User: The target is an RNA 2',3'-cyclic phosphodiesterase from a Verrucomicrobiales bacterium: MSGERIRCFVALDLPGAFRDEATRVQAALRERDLFHGRYTARTNIHLTLKFLGELTPGQVKQAAVVLRGIRFPVCEVRLGGAGMFAPRIIWLKLVGADFFQARVDSELAAWFEPEARFMGHLTIARIKSARDPVALASAVEGLEIAPLTGPANSCSLFRSVLNPEGPRYELLERFEFCHD

The starting design is a 66-residue minibinder: MTEEEVKEMKEEAKAIRKELYEALGGKIDNLFPPPPPDEIEDEDEDVKLLLQYLKAMLKKLKEEQQ

Modelled complex:
Amino acid sequence: MSGERIRCFVALDLPGAFRDEATRVQAALRERDLFHGRYTARTNIHLTLKFLGELTPGQVKQAAVVLRGIRFPVCEVRLGGAGMFAPRIIWLKLVGADFFQARVDSELAAWFEPEARFMGHLTIARIKSARDPVALASAVEGLEIAPLTGPANSCSLFRSVLNPEGPRYELLERFEFCHD
Amino acid sequence: MTEEEVKEMKEEAKAIRKELYEALGGKIDNLFPPPPPDEIEDEDEDVKLLLQYLKAMLKKLKEEQQ
Repeated sequence: MSGERIRCFVALDLPGAFRDEATRVQAALRERDLFHGRYTARTNIHLTLKFLGELTPGQVKQAAVVLRGIRFPVCEVRLGGAGMFAPRIIWLKLVGADFFQARVDSELAAWFEPEARFMGHLTIARIKSARDPVALASAVEGLEIAPLTGPANSCSLFRSVLNPEGPRYELLERFEFCHD
Repeated sequence: MTEEEVKEMKEEAKAIRKELYEALGGKIDNLFPPPPPDEIEDEDEDVKLLLQYLKAMLKKLKEEQQ
């Protein structure tokens, strides 16, 4: 029991339309047939605010206590263009989460190093191989993404569980933002 | 891959990235921002793919300079 490690991260909860648009973009990429790899399942599309790593159950409880104490106003986020963390990751940019991320870093600083270079993004695919990497990068840069905006009302603490078909995320706790 | 092969690939990637940075100014950082920790699954395989991308980019840059 007490030796168990739980892979955890904190994510910003997204307006539903953002996942729908990400799925549309994935379909457009799939039609281009420019790489072999794995597309992120719709339910797994998320914005990571902070990766916590492998935690004991006691550390998970402590993180949840800290996160419960954070009072954040609801804020607006915006879906931006596509890009890559070459060579492996295709993402959609998400703008508006920086202030939330900085606050989460600050509140967890006693236990976790701050994120070195936070850039809000939604991972939509992972590349295993590509015959023409330059053509792939050009196609990603040319993707048309609906400029959606919407409220971020909460963040969530997730457990990541490895599966043969990719990771499964289990919600541990959700933390509602303040509407005032 | 052996530890030495990975090290050699990392050094080659570093050299090419520096050359691209000098030719493109800061633009290379927009194309190859470092991945956050939760996106890293296999660093050795990631460095191999990165080197392929950097070589392709450098080749294209040199062709455009003709």

Where do they meet?

Reply: All structures and binding effects here are computed, not measured in a laboratory. The binder's proline-rich loop runs past the target's Phe85 and Arg117 toward Thr48 and Phe51, and its Glu39 forms a salt bridge with the target's Arg126. Binder helix 3 lies along the target's Pro87, Pro133 and Val134, while helix 2 touches its Ala86.

User: What does Asp38 to Tyr do in the binder's loop?

Reply: The mutant ranks higher and becomes the best design so far. Aspartate hydrogen-bonds to the target's Thr48 and touches Phe51. Tyrosine gives up that bond but rests against both residues and Glu115, so broader contact from a ring probably outweighs the loss.

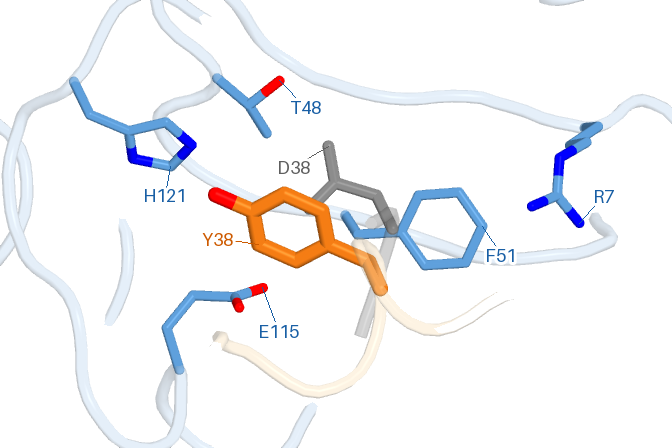
Asp38 to Tyr, with the old side chain gray, the new one orange, and target residues including Thr48, Phe51 and Glu115 blue. These views use one predicted model apiece and draw its polar contacts as dashes; the description keeps to bonds found in a majority of the models.

User: And Met57 to His, in helix 3?

Reply: It is predicted to be helpful and is carried forward. Both side chains touch the target's Val134, so that contact explains little. Small adjustments elsewhere may matter: the binder's Pro36 and Tyr38 reach the target's His121, and its Gln52 hydrogen-bonds to the target's Ala130 backbone.

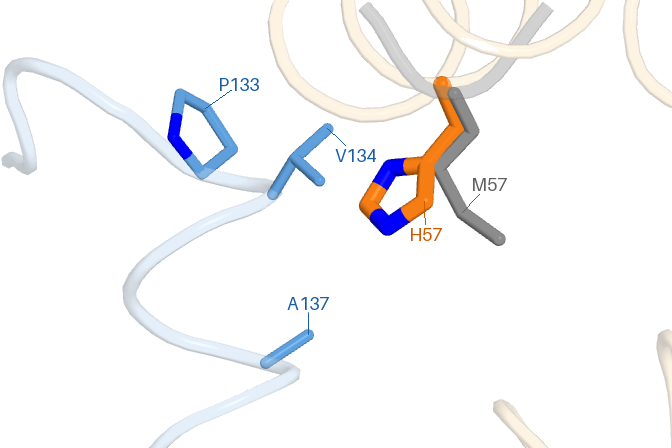
Met57 to His beside the target's Pro133, Val134 and Ala137.

User: What about Phe32 to Met, in helix 2?

Reply: This is a poorer predicted binder, so phenylalanine stays. Its ring leans on the target's Ala86, whereas methionine finds no lasting partner. A flexible chain may be harder to hold against so small a residue.

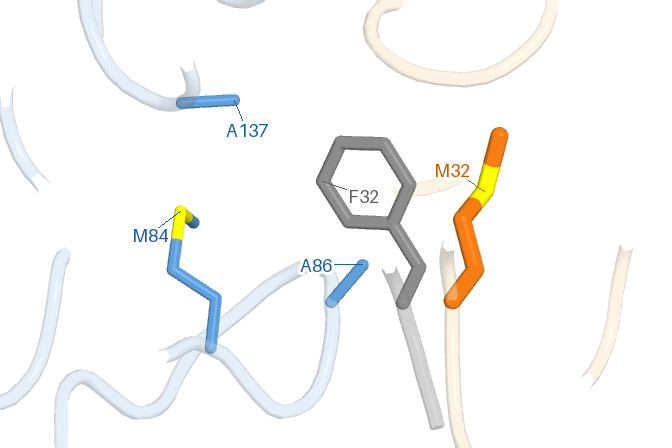
Phe32 to Met near the target's Met84, Ala86 and Ala137.

User: How does Ala56 to Trp fare in helix 3?

Reply: It ranks far lower and is dropped. Alanine sits against the target's Pro133, but with tryptophan the binder cannot be placed reliably. Crowding is a plausible cause, though the uncertain structure cannot confirm it.

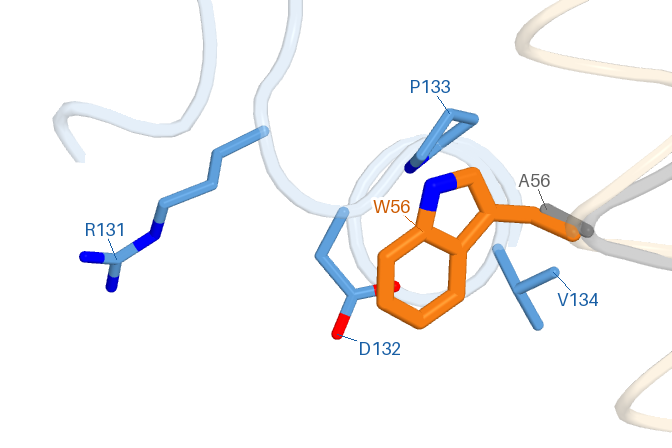
Ala56 to Trp with the target's Arg131, Asp132, Pro133 and Val134.

User: And Leu50 to Ala, on the same helix?

Reply: The calculation disfavors it, and leucine remains. Alanine still touches the target's Pro87, but presumably covers less of its nonpolar ring. Farther away, the binder's Tyr38 loses the target's Glu115 and His121.

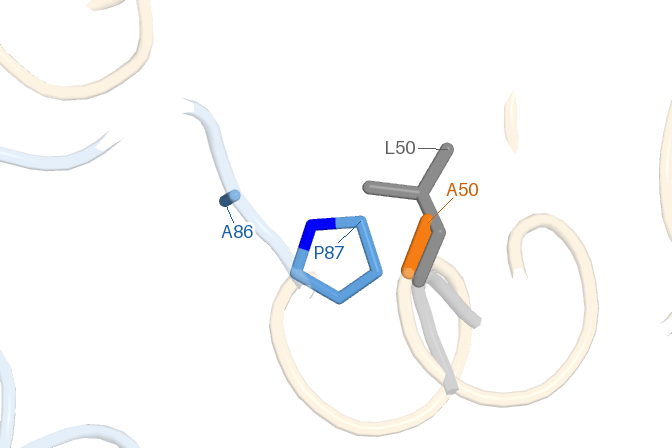
Leu50 to Ala next to the target's Ala86 and Pro87.

User: What happens with Tyr53 to Glu, a turn farther along?

Reply: The mutant is predicted to bind much more weakly and is discarded. Tyrosine nestles among the target's Met84, Pro87 and Pro133. Glutamate only grazes Pro133, and the binder shifts position. A charged group seems poorly suited to this nonpolar patch.

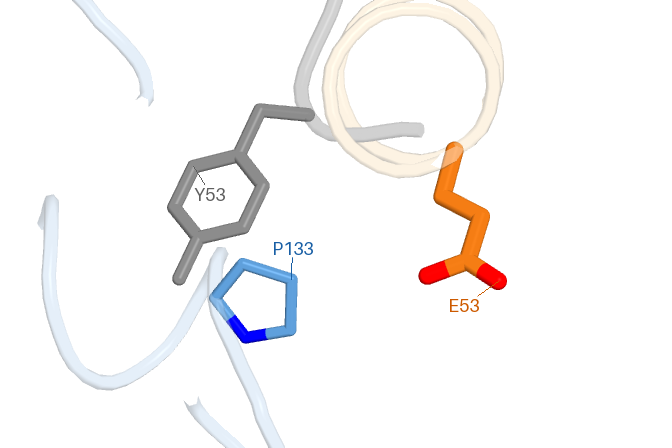
Tyr53 to Glu near the target's Pro133, with the old binder overlaid on the new pose.

User: And Tyr53 to Phe?

Reply: This is a better predicted binder and the new best design so far. Phenylalanine keeps tyrosine's partners and adds the target's Ala130 and Leu136. Without the polar hydroxyl, the ring can probably settle more fully into the patch.

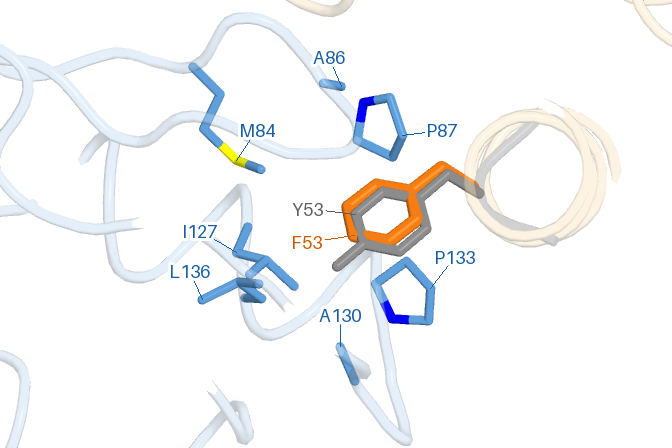
Tyr53 to Phe among the target's Met84, Pro87, Ala130, Pro133 and Leu136.

User: What does Asp46 to Tyr do, early in helix 3?

Reply: It is predicted to be harmful, so aspartate is retained. Tyrosine touches the target's Pro87 and Arg88 but cannot make aspartate's salt bridge with Arg88. The charge pair appears to be worth more than the added surface.

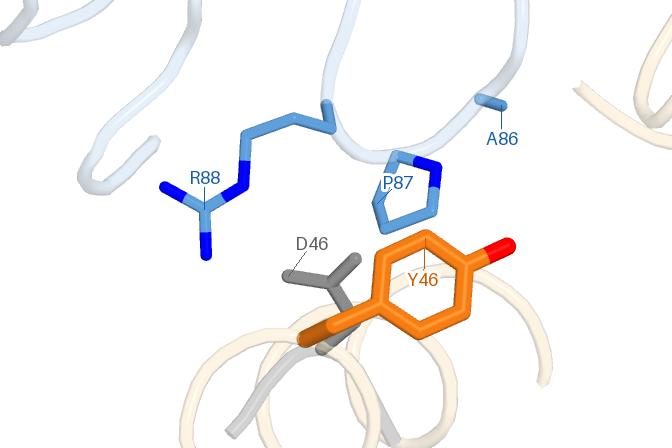
Asp46 to Tyr alongside the target's Ala86, Pro87 and Arg88.

User: How about Leu50 to Met?

Reply: The substitution is predicted to be harmless, but with no clear gain it is not adopted. Methionine meets the target's Pro87 as leucine does, and its similar size and nonpolar character probably let it stand in.

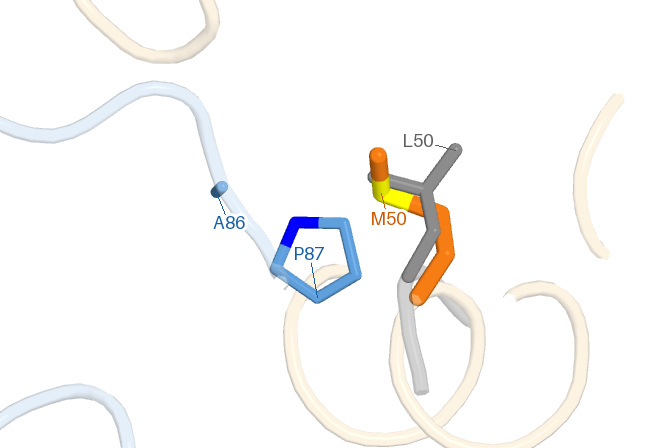
Leu50 to Met with the target's Ala86 and Pro87.

User: Back in the loop, what about Tyr38 to Phe?

Reply: It ranks about the same, and tyrosine stays. Phenylalanine preserves the contacts with the target's Thr48, Phe51 and Glu115 and also touches His121. This suggests that the ring matters here and the hydroxyl is dispensable.

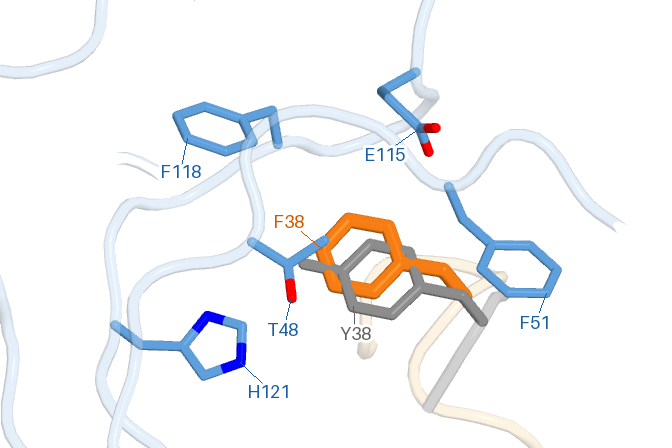
Tyr38 to Phe among the target's Thr48, Phe51, Glu115 and His121.

User: And His57 to Arg, in helix 3?

Reply: The calculation strongly disfavors it, so histidine is kept. Histidine lies against the target's Pro133 and Val134, while arginine makes no consistent contact. The binder's Glu39 also loses its backbone hydrogen bond to the target's Arg126. A long, charged side chain may fit this nonpolar surface badly.

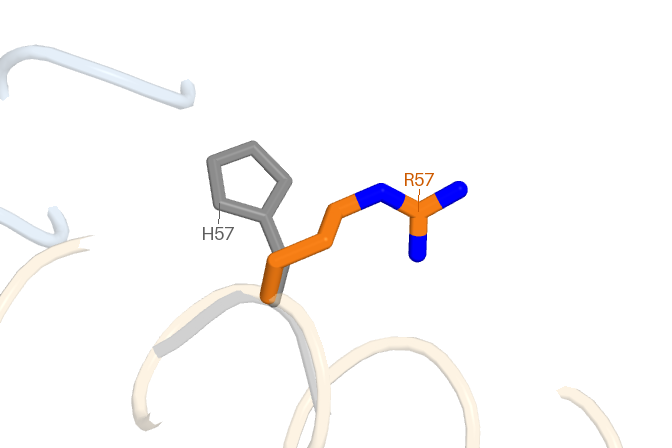
His57 to Arg, with the old binder overlaid on the new pose and no target residue close enough to draw.

User: What about Ala56 to Arg, next door?

Reply: This is a far poorer predicted binder and is set aside. Arginine still touches the target's Pro133 and adds a hydrogen bond to its Arg131 backbone. However, the binder's Gln52 and Phe53 lose the target's Ala130, and Phe53 also loses Leu136. Together with tryptophan, this suggests that bulk here keeps the helix from seating closely.

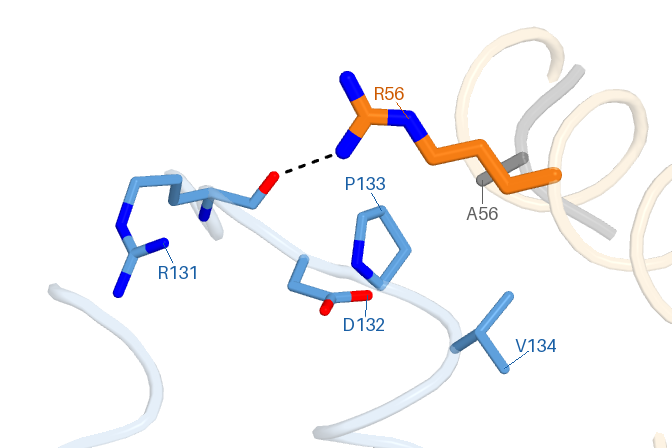
Ala56 to Arg by the target's Arg131, Asp132, Pro133 and Val134.

User: How does Leu50 to Ile compare?

Reply: It ranks lower, leaving leucine in place. The contact with the target's Pro87 persists, but the binder's Phe53 loses the target's Leu136. Isoleucine branches near the backbone and, like alanine, may lack the reach of leucine or methionine.

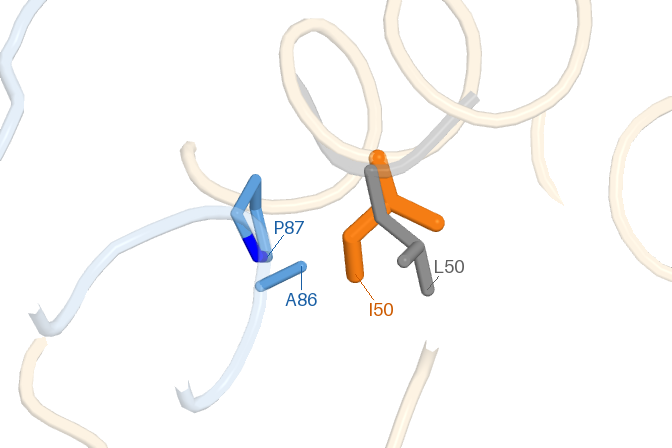
Leu50 to Ile beside the target's Ala86 and Pro87.

User: What does Pro33 to Ala do, where the loop begins?

Reply: The mutant is predicted to bind more tightly and becomes the best design so far. Proline rests on the target's Phe85, which alanine only brushes. Yet the binder's Asn30 and Leu31 gain backbone-to-backbone hydrogen bonds with the target's Met84 and Ala86, respectively. Removing proline's constraint may free that stretch to pair with the target.

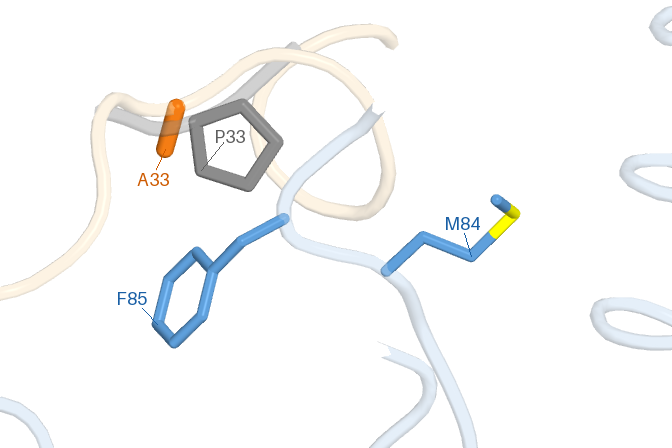
Pro33 to Ala near the target's Met84 and Phe85.

User: And Leu31 to Arg, in helix 2?

Reply: It is predicted to bind more weakly and is not kept. Arginine retains the backbone bond to the target's Ala86 and forms a salt bridge with its Glu141. But leucine's snug fit against the target's Met84, Ala86 and Ala137 is gone, as is the backbone bond from the binder's Asn30. The new charge pair apparently cannot compensate.

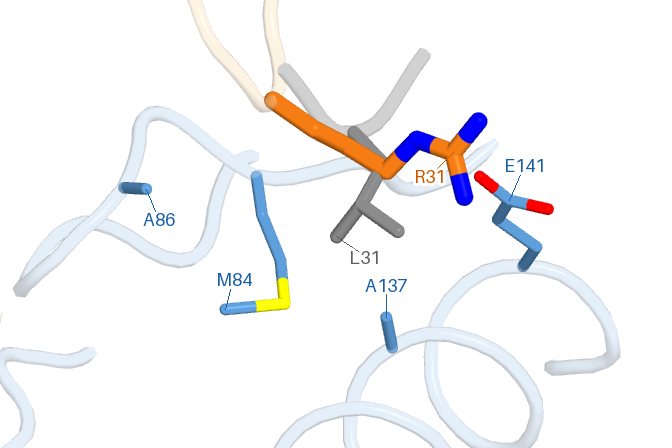
Leu31 to Arg with the target's Met84, Ala86, Ala137 and Glu141.

User: What about Pro34 to Phe, in the loop?

Reply: The ranking is essentially unchanged, so proline remains. Either residue touches the target's Arg117, and the larger ring finds no further partner.

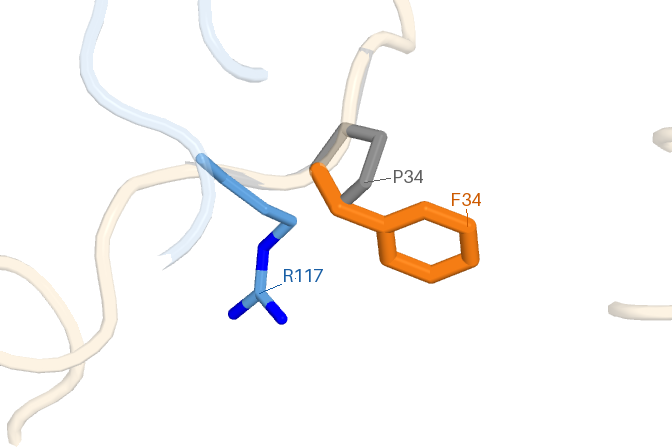
Pro34 to Phe beside the target's Arg117.

User: And Pro34 to Glu?

Reply: It is predicted to be neutral and is not carried forward. Glutamate keeps the contact with the target's Arg117 and adds a salt bridge to it. The cost of shedding water or of loosening the loop may cancel that benefit.

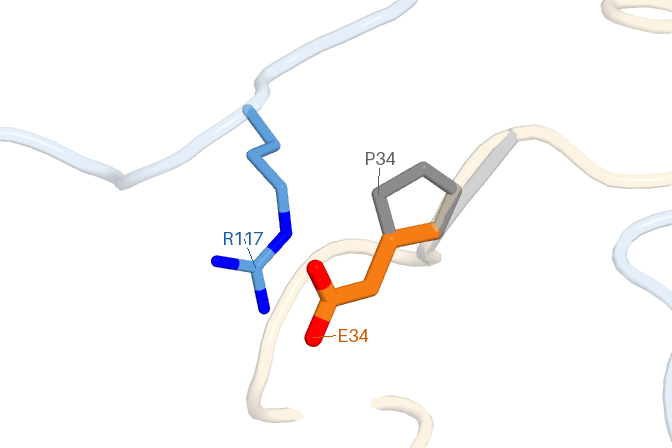
Pro34 to Glu next to the target's Arg117.

User: What happens with Tyr38 to Ser?

Reply: The substitution is disfavored, and tyrosine is retained. Serine touches the target's Phe51 but loses Thr48 and Glu115. Like aspartate, it is probably too small to cover the surface that either aromatic ring spans.

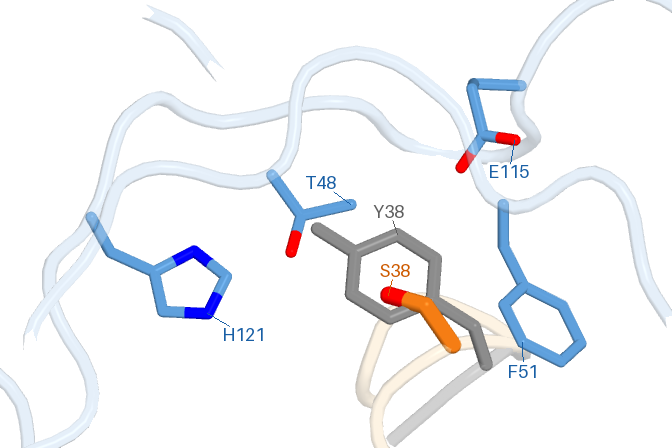
Tyr38 to Ser among the target's Thr48, Phe51, Glu115 and His121.

User: Which design is best overall?

Reply: The one combining Pro33 to Ala, Asp38 to Tyr, Tyr53 to Phe and Met57 to His. It ranks far higher than the starting design, and its interface is predicted with confidence: MTEEEVKEMKEEAKAIRKELYEALGGKIDNLFAPPPPYEIEDEDEDVKLLLQFLKAHLKKLKEEQQ

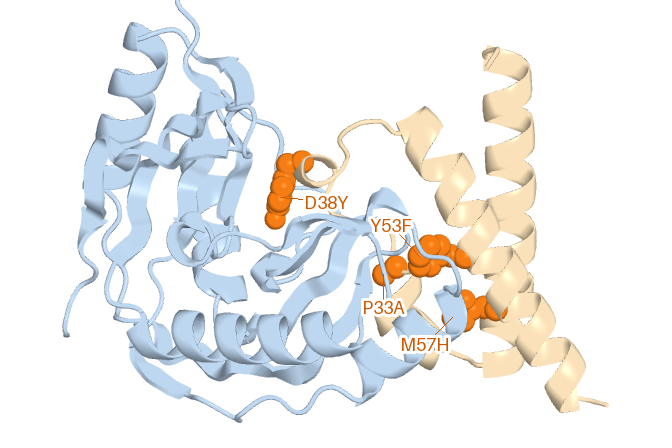
The final complex, with the target pale blue, the binder pale orange and side chains that differ from the start as orange spheres.

User: So what does this target want from a binder?

Reply: The predictions favor aromatic rings at binder position 38, tyrosine or phenylalanine over the target's Thr48 and Phe51, and at 53, phenylalanine in the patch formed by its Met84, Pro87, Pro133 and Leu136. Along helix 3, they also favor aspartate at 46 facing the target's Arg88, leucine or methionine at 50, a small alanine at 56 and histidine at 57.

Around the end of helix 2, they favor Leu31 and Phe32, with Ala33 apparently allowing backbone pairing to the target. Position 34 tolerates quite different side chains. The binder's Glu39 bonds to the target's His121, Thr123 and Arg126, though no substitution tests its importance.

The calculation argues against bulk at 56, glutamate at 53, arginine at 31 or 57, small polar residues at 38, and alanine or isoleucine at 50. A new salt bridge or hydrogen bond is no guarantee of a predicted gain, especially when it costs close nonpolar packing.